Client: The target is small ribosomal subunit protein bS6, from Bacteria.
Target sequence: MKMRKYEMMVIFRPELSDEELDAQENLLKESVESKGGKWIETVKWGKRKFAYPIMKLTEGYYYIYYFYLPGSEVLNLKNEIKLNDKILRFMIVRKEEKRSVQ
Starting nanobody, each chain numbered sequentially: QVKLQESGGGLVQPGGSLRLSCASSVPVFRLYGTGWYRQAPGKQRELVAGIVIGDPPKYADSVKGRFTISRDDAKNTVFLQMNSLTTEDTAVYYCNAQYVSRSEPGDYWGQGTQVTVSS

The predicted pose of the binder on its target:
């Protein structure tokens, strides 16, 4: 089937260095691409601690990643990320595409 | 913009039950966090129950065993089931959602619904 576009938010442990954060992004990119996907974009929000989050404090480095991935590989990616002890939380959401590539 | 609408509040006798609803303008499975806060007169707003992606639900100590938070993805609604109510539960209850967009992260709040526990 065709690849789908995904949005993934990741919260990394707050003690990671910039070098470690870059390495983590590269690992995720490699994982996506090895599964037949294609990396699109990284949005860096930096170190955050939401004062009113539902959970008192989820301090960490907040990143949003965009990529294409075959839908059949999403569970494999999730299972791989769950084993990464540098990641506190993550969420993957499929993004709707309204038009073909222009 | 995320919009949240609470309902289900009202007057109830001690020992009674209420179910609060929070309708969301975005699919609730896309929220990174959601939950319920309450504020009694003269007191600070406090967390009652919450769900963060990847974690089991969490509750304030004062409501554990009596309140249950849940969500219904088909209805885009977050619920708070409140049992064994006491007068100490009287407050305005607010729904909260944490949603992150490309341009900025955001916390969104509903307008609140009054819960009054009185004989």
């Amino acid at each position: 089937m065709k690849m789908r576009k995904y949005e993934m938010m990741v919260i990394f442990r707050p003690e990671l260095s910039d070098e470690e954060l870059d390495a983590q992004e590269n690992l995720l990119k490699e994982s996506v691409e090895s599964k037949g996907g294609k990396w699109i974009e990284t949005v860096k929000w930096g170190k955050r601690k939401f004062a009113y989050p539902i959970m008192k404090l989820t301090e960490g480095y907040y990143y949003i990643y965009y990529f294409y991935l075959p839908g059949s590989e999403v569970l494999n990616l999730k299972n791989e990320i769950k084993l990464n002890d540098k990641i506190l939380r993550f969420m993957i959401v499929r993004k709707e595409e309204k038009r073909s590539v222009q | 913009q995320v919009k949240l609408q609470e309902s289900g509040g009202g007057l109830v006798q001690p020992g009674g039950s209420l179910r609060l609803s929070c309708a969301s303008s975005v699919p609730v499975f896309r929220l990174y966090g959601t939950g319920w806060y309450r504020q009694a007169p003269g007191k600070q707003r406090e967390l009652v129950a919450g769900i963060v992606i990847g974690d089991p639900p969490k509750y304030a100590d004062s409501v554990k065993g009596r309140f249950t938070i849940s969500r219904d993805d088909a209805k885009n609604t977050v619920f708070l089931q409140m049992n064994s109510l006491t007068t100490e539960d009287t407050a305005v209850y607010y729904c909260n959602a944490q949603y992150v967009s490309r341009s900025e992260p955001g916390d969104y709040w509903g307008q609140g619904t009054q819960v009054t526990v009185s004989s």
Consultant: Everything here, structures and binding outcomes alike, is computed; no experiment stands behind it.

Client: Take binder Val52→Phe in CDR2 with Ser103→Thr in CDR3. The starting design has no dependable modelled pose, so what the old residues touch is unknown. Does the pair improve binding, or is it a liability?
Consultant: It improves binding, plainly, by prediction, so both changes carry forward as the reference. Phe52 now sits against target Ile11, Phe50, Tyr52, Ile54 and Arg89, and its backbone hydrogen-bonds to target Tyr52. Thr103 only grazes target Trp45. A large aromatic probably suits this mostly nonpolar patch, though the two changes aren't separated.

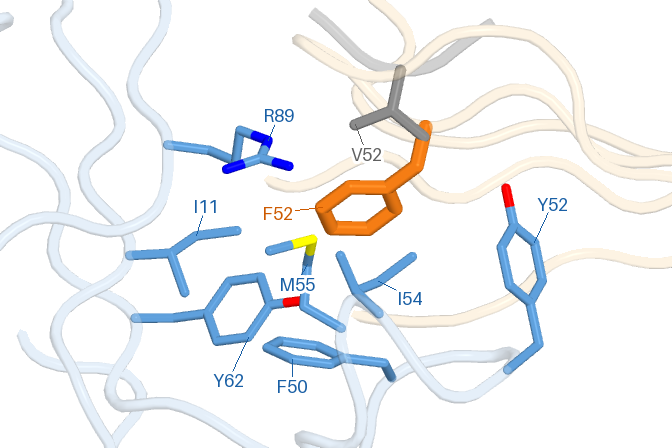
Close-up of Val52→Phe, with the old side chain gray, the new one orange and target Ile11, Phe50, Tyr52, Ile54, Met55, Tyr62 and Arg89 blue. Throughout, dashed lines are the polar contacts of just the one model drawn; the discussion ignores those that don't recur across predictions.

Client: Next, Phe52→Gln with Pro105→Lys in CDR3. In the reference, Pro105 rests against target Trp45. What happens to binding in this variant?
Consultant: It likely goes down, by a plain predicted margin, and the reference stands. The model finds no trustworthy placement, so the new contacts are unknown. Both changes swap a nonpolar side chain for a polar one, which is a likely cost beside residues such as target Ile11 and Trp45.

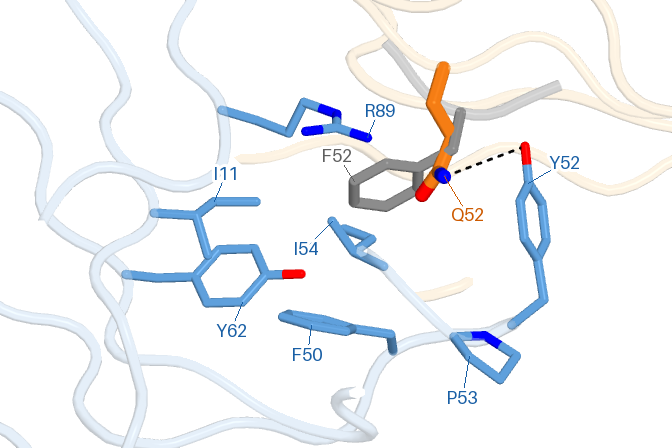
Close-up of Phe52→Gln with target Ile11, Phe50, Tyr52, Pro53, Ile54, Tyr62 and Arg89.

Client: Now three changes: Tyr32→Trp in CDR1, Asp55→Ser in CDR2 and Arg102→Lys in CDR3. Tyr32 lies against target Met9 and Tyr62. Asp55 forms a salt bridge with target Arg89. Arg102 pairs with target Glu41 and lies along target Tyr66, with a backbone hydrogen bond there too, despite like-charged target Lys5 nearby. Do the changes affect how the binder binds?
Consultant: They seem to: predicted binding weakens by a wide margin, and the reference is unchanged. No reliable pose emerges. One likely contributor is that Ser carries no charge to answer target Arg89, but the three changes can't be told apart.

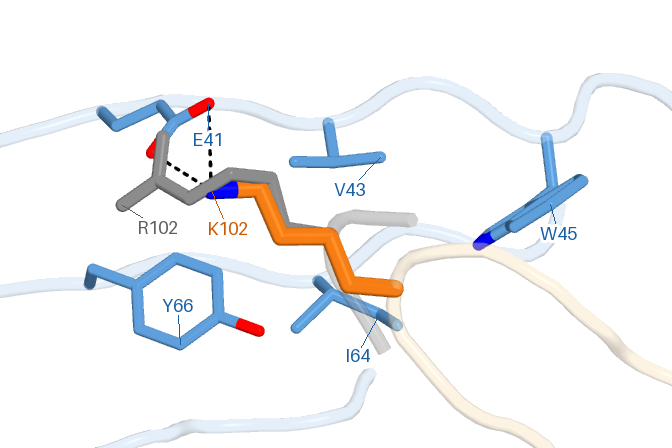
Close-up of Arg102→Lys with target Glu41, Val43, Trp45, Ile64 and Tyr66.

Client: Consider Ile53→Met and Asp55→Thr in CDR2, plus Ser101→Asp in CDR3. Ile53 covers target Arg89, Phe90 and Met91 and makes a backbone hydrogen bond to Arg89. Asp55 has its salt bridge, and Ser101 a backbone hydrogen bond to target Trp45. Enhancing, neutral or detrimental?
Consultant: Detrimental, and strongly so by prediction; the reference holds. The modelled complex is too uncertain to read contacts from. Thr, like Ser, is uncharged, so losing the partner for target Arg89 may again contribute.

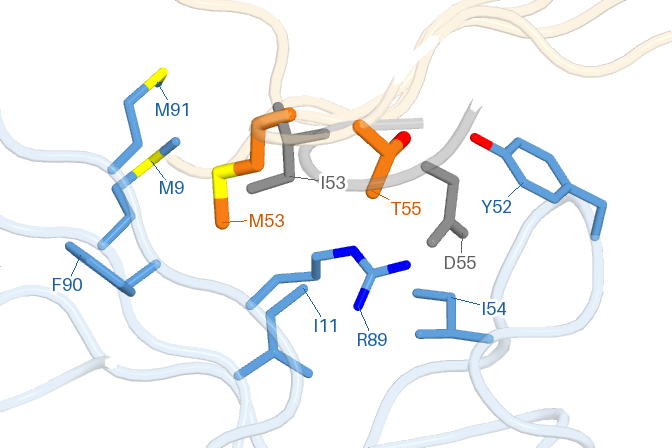
Close-up of Ile53→Met and Asp55→Thr with target Met9, Ile11, Tyr52, Ile54, Arg89, Phe90 and Met91.

Client: If Ile53→Met comes instead with Gln98→Met in CDR3, would binding suffer? Gln98 only brushes target Phe50 and Ala51.
Consultant: Yes, binding is predicted to suffer plainly, so the reference stays. Again the binder has no settled position. Met is nonpolar, as Ile is, so simple polarity doesn't explain a loss at 53, and the cause stays open.

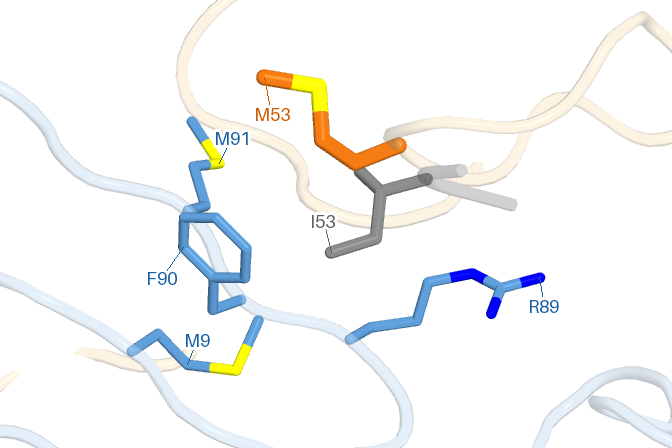
Close-up of Ile53→Met with target Met9, Arg89, Phe90 and Met91.

Client: Phe52→Val with Lys58→Arg, both in CDR2. Lys58 lies against target Tyr52. Is this variant a stronger binder than the reference, or a weaker one?
Consultant: A weaker one, plainly, by prediction, and neither change is kept. The pose can't be relied on. Val is much smaller than Phe and probably covers less of the nonpolar patch, while Lys58→Arg at least preserves the charge.

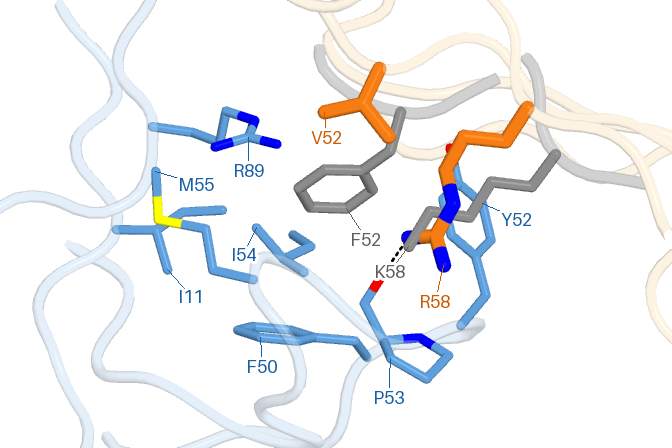
Close-up of Phe52→Val and Lys58→Arg with target Ile11, Phe50, Tyr52, Pro53, Ile54, Met55 and Arg89.

Client: Tyr32→Gly, Thr103→Arg and Pro105→Arg together: improvement or liability? The old residues touch target Met9 and Tyr62, graze Trp45, and rest on Trp45, respectively.
Consultant: It's a large liability, by prediction, and the reference remains. No firm placement is available. Gly has no side chain with which to cover target Met9 and Tyr62, a likely part of the loss, though the two added charges could matter as well.

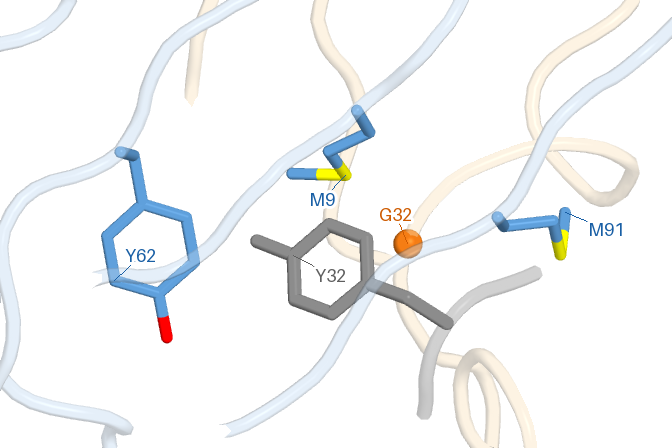
Close-up of Tyr32→Gly with target Met9, Tyr62 and Met91.

Client: Gly54→Asn in CDR2 with Asn96→Gly in CDR3. Gly54 lightly touches target Arg89, and Asn96 lightly touches target Ala51. What happens to binding?
Consultant: It likely goes down, plainly, so the reference is kept. Asn54 does gain something: it lies against target Arg89, and its side chain hydrogen-bonds to the backbone of target Phe90. Gly96 holds no steady contact. Meanwhile Phe52 loses its backbone bond to target Tyr52 and its contacts with Ile54 and Arg89, which the new polar contact probably doesn't repay.

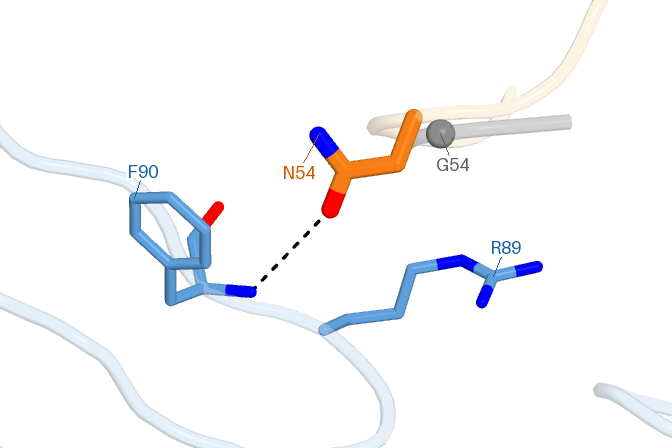
Close-up of Gly54→Asn with target Arg89 and Phe90.

Client: Does Ile53→Val with Gln98→Gly affect binding? Ile53 still covers target Arg89, Phe90 and Met91, and Gln98 brushes Phe50 and Ala51.
Consultant: It seems to: binding weakens greatly in the prediction, and the reference stands. Both changes remove side-chain bulk, which may matter, but without a dependable pose the contacts can't confirm it.

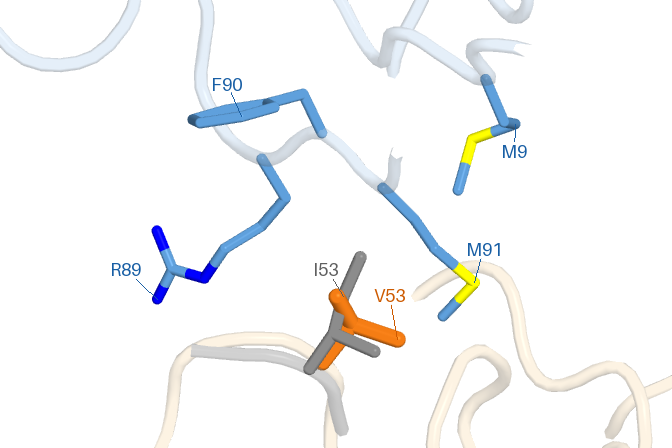
Close-up of Ile53→Val, the variant laid onto the earlier design's pose, with target Met9, Arg89, Phe90 and Met91.

Client: Pro105→Met, on its own. Pro105 rests against target Trp45. How would you classify the effect?
Consultant: Enhancing, with a large predicted gain, and Met105 joins the reference. It reaches target Trp45, Arg48 and Tyr62, and the unchanged Val100 now touches target Met9. As the only change, Met105 can take the credit; its longer nonpolar side chain likely covers more of the target.

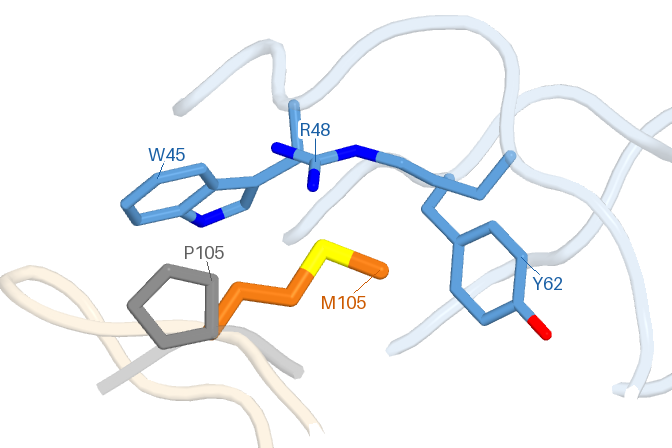
Close-up of Pro105→Met with target Trp45, Arg48 and Tyr62.

Client: On that reference, try Leu31→Phe in CDR1 with Ile53→Ala and Lys58→Asp in CDR2. Leu31 grazes target Met91. Ile53 covers Arg89 and Met91, with its backbone bond to Arg89, and Lys58 lies on Tyr52. Would binding suffer?
Consultant: Yes, severely, by prediction, and none of the three is kept. Phe31 still only grazes target Met91, Ala53 keeps Met91 but loses Arg89, and Asp58 holds nothing steadily. Tyr32 gains target Ile11 and a hydrogen bond to Tyr62, while Phe52 loses Ile11. Ala is probably too small to do the work of Ile at 53.

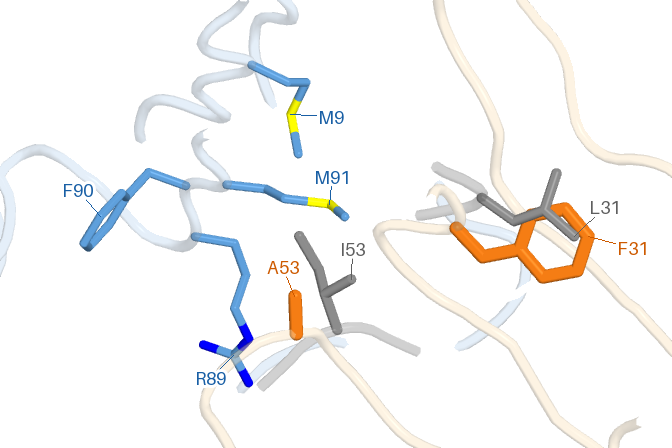
Close-up of Ile53→Ala and Leu31→Phe with target Met9, Arg89, Phe90 and Met91.

Client: Gly50→Ala, Ile51→Val and Gly54→Lys, all in CDR2. The first two old residues graze target Tyr52, the third Arg89. Stronger or weaker than the reference?
Consultant: Weaker, plainly, as predicted, so the reference doesn't move. The binder shifts. Ala50 and Val51 now meet target Ile54, and Lys54 has no lasting contact. Ile53 loses its backbone bond to target Arg89, and Lys58 trades Tyr52 for a side-chain hydrogen bond to the backbone of Ile54. Placing positive Lys54 near positive target Arg89 is a likely drawback.

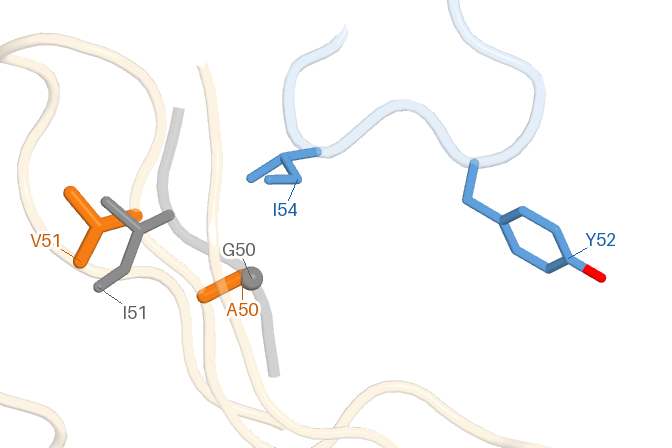
Close-up of Gly50→Ala and Ile51→Val with target Tyr52 and Ile54.

Client: Val100→Tyr with Arg102→Ser, both in CDR3. Val100 touches target Met9, Trp45 and Ile64, and Arg102 keeps its contacts with Glu41 and Tyr66. Improvement or liability?
Consultant: A plain liability, by prediction; the reference is retained. Tyr100 gains a hydrogen bond to target Glu7 and keeps Met9 and Ile64, but loses Trp45. Ser102 still meets target Tyr66, backbone bond included, yet being uncharged it can't pair with Glu41, which probably costs binding.

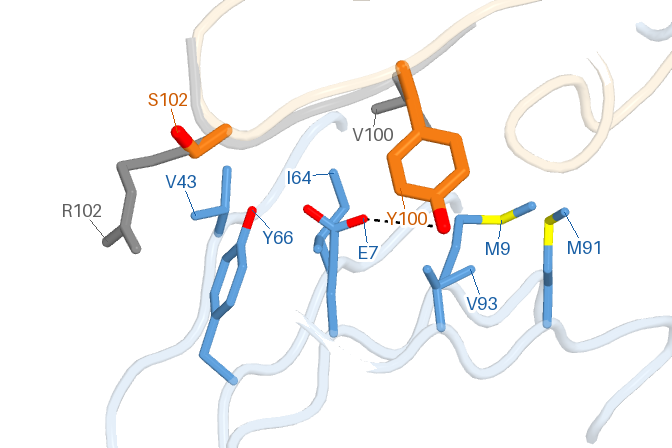
Close-up of Val100→Tyr and Arg102→Ser with target Glu7, Met9, Val43, Ile64, Tyr66, Met91 and Val93.

Client: Arg30→Asp in CDR1 with Thr103→Leu. Arg30 forms a salt bridge with target Glu7 and rests on Val93, with like-charged Lys95 close by. Thr103 grazes Trp45. What happens to binding?
Consultant: It likely goes down, and far; the reference is untouched. Asp30 only grazes target Met91 and Val93, and Leu103 touches Trp45 as slightly as Thr did. A charged acid is probably a poor match for those two nonpolar residues.

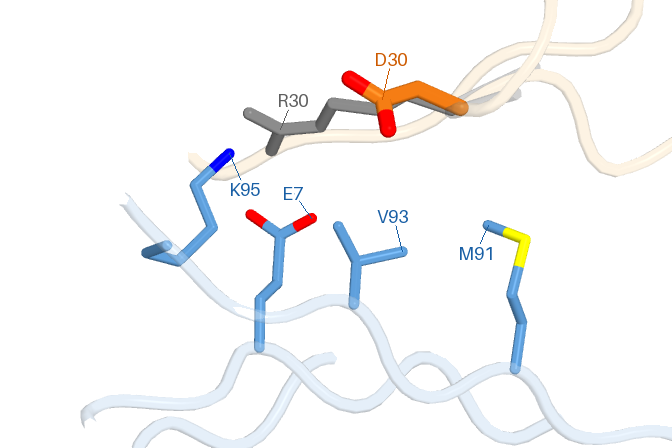
Close-up of Arg30→Asp with target Glu7, Met91, Val93 and Lys95.

Client: Tyr32→Phe with Gly54→Ser. Tyr32 lies against target Met9 and Tyr62, and Gly54 grazes Arg89. Does this affect binding?
Consultant: It seems to: predicted binding improves plainly, and both changes enter the reference. Phe32 covers target Met9, Phe50, Tyr62 and Met91, while Ser54 has no steady contact. Around target Tyr52, binder Tyr37 and Arg45 move in, Tyr37 with a side-chain hydrogen bond to its backbone, as Leu47 and Lys58 leave. Ile53 loses its backbone bond to Arg89. Dropping the hydroxyl at 32 likely suits the nonpolar surroundings, though the pair isn't separated.

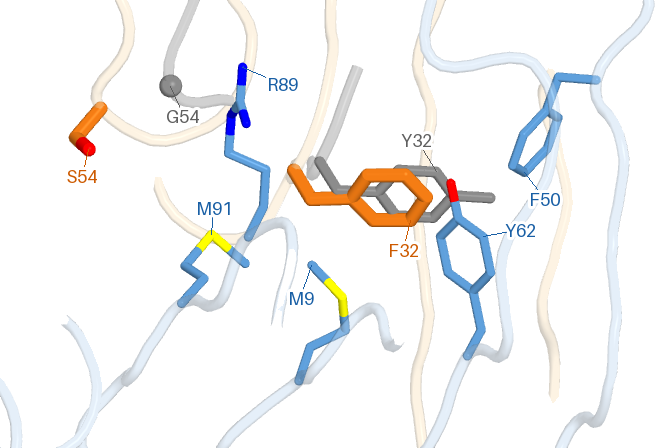
Close-up of Tyr32→Phe and Gly54→Ser with target Met9, Phe50, Tyr62, Arg89 and Met91.

Client: Arg30→Asn with Gln98→Glu. Arg30 has its salt bridge to target Glu7, and Gln98 now grazes Phe50, Tyr52 and Ile54. Enhancing, neutral or detrimental?
Consultant: Detrimental, by a large predicted margin, so the reference persists. Asn30 merely grazes target Met91 and Val93. Glu98 gains contact and a hydrogen bond with Tyr62, and Val100 touches Tyr62 too. But Phe29 leaves Val93, and Phe32 swaps Phe50 and Tyr62 for Ile11 and Phe90. Polar Asn probably gains little from nonpolar Met91 and Val93.

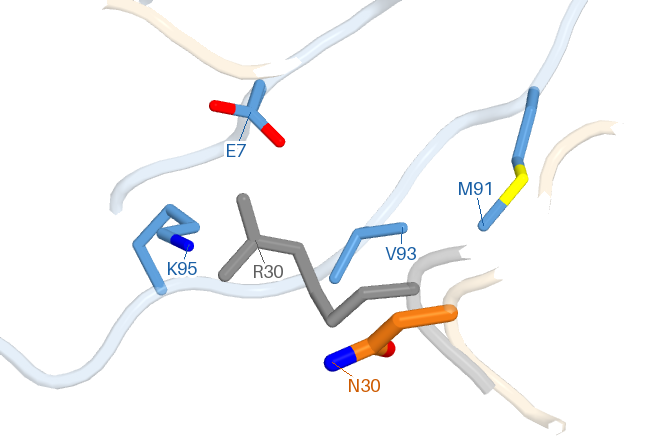
Close-up of Arg30→Asn with target Glu7, Met91, Val93 and Lys95.

Client: Phe52→Ile with Arg102→Ser. Phe52 now covers target Ile11, Ile54, Met55 and Arg89, and Arg102 still pairs with Glu41 and meets Tyr66. Would binding suffer?
Consultant: Yes, heavily, by prediction, and the reference is kept. The pose shifts. Ile52 touches only target Tyr52 and Ile54, with a backbone bond to Tyr52, and Ser102 keeps Tyr66 but not the salt bridge. Phe29 loses Val93, and Phe32 loses Phe50 and Met91. Less nonpolar cover at 52 and a missing charge at 102 are both plausible causes.

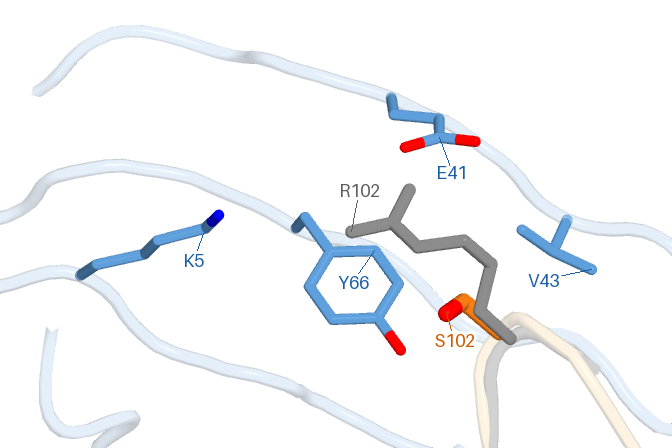
Close-up of Arg102→Ser with target Lys5, Glu41, Val43 and Tyr66.

Client: Arg30→Val, Ile53→Met and Val100→Gly. Arg30 pairs with target Glu7 and rests on Val93; Ile53 covers Met9, Arg89, Phe90 and Met91; Val100 touches Met9, Trp45 and Ile64. Stronger or weaker?
Consultant: A stronger binder, plainly, by prediction, and all three changes are adopted. Val30 grazes target Met91 and Val93, Met53 adds Ile11 to its contacts, and Gly100 barely meets Glu7, Met9 and Ile64. In a shifted pose, Met105 adds Met9 and Ile64 and Lys58 regains Tyr52, while Phe32 loses Phe50 and Tyr37 loses Tyr52. More nonpolar contact from the two Met side chains may outweigh the lost salt bridge, but no single change can be credited.

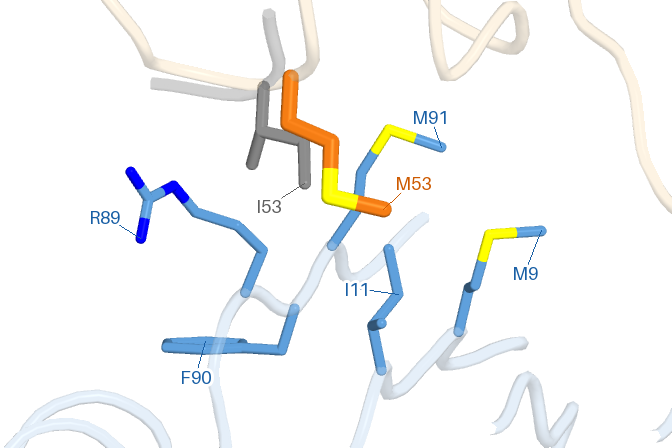
Close-up of Ile53→Met with target Met9, Ile11, Arg89, Phe90 and Met91.

Client: Which design is the overall best?
Consultant: This latest reference. It is predicted to bind far better than the starting design, with a confidently modelled interface.
Best design: QVKLQESGGGLVQPGGSLRLSCASSVPVFVLFGTGWYRQAPGKQRELVAGIFMSDPPKYADSVKGRFTISRDDAKNTVFLQMNSLTTEDTAVYYCNAQYGSRTEMGDYWGQGTQVTVSS

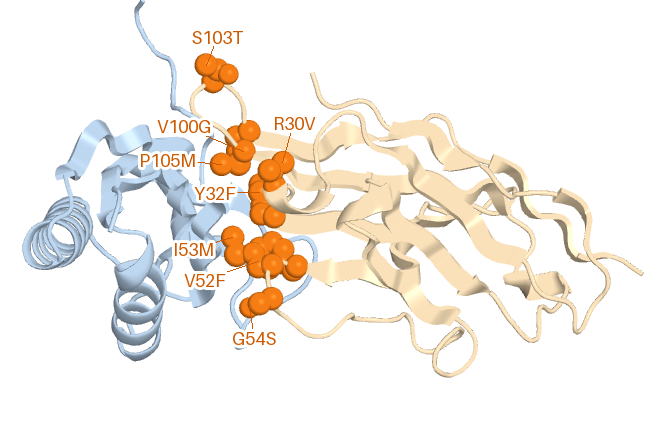
The whole complex of the best design, target pale blue and binder pale orange, with side chains that differ from the start shown as orange spheres.

Client: What does this target want from a binder?
Consultant: Mostly nonpolar cover, pinned by a few charges. The predictions favor a large aromatic at 52, against target Ile11, Ile54 and Arg89; Gln, Val and Ile all lose there, though always alongside other changes. Met at 105 is the clearest lesson, since it gains alone, while Lys and Arg there appear only in losing combinations. Phe at 32 suits target Met9, Tyr62 and Met91; Trp and Gly fall in losing sets.

Position 53 needs nonpolar reach over target Met9, Ile11 and Met91, but it depends on context: Met loses twice in early combinations and then belongs to the best design. Val and Ala also lose in company. At 30, Val features in a gain, while Asp and Asn feature in losses.

For charge, the predictions favor keeping Asp55 opposite target Arg89 and Arg102 opposite target Glu41; every replacement tried at either position sits in a losing variant. Lys58, against target Tyr52, is also best left alone on this evidence, as is Ser101, whose backbone bonds to target Trp45.

What to avoid is polar or shrunken side chains at 52, added positive charge at 105 or near target Arg89, and trading away a salt bridge at 55 or 102. The salt bridge from Arg30 looks more expendable, since the best design does without it. The roles of Ser54, Gly100 and Thr103 remain uncertain, because each arrives with other changes and touches the target little or not at all.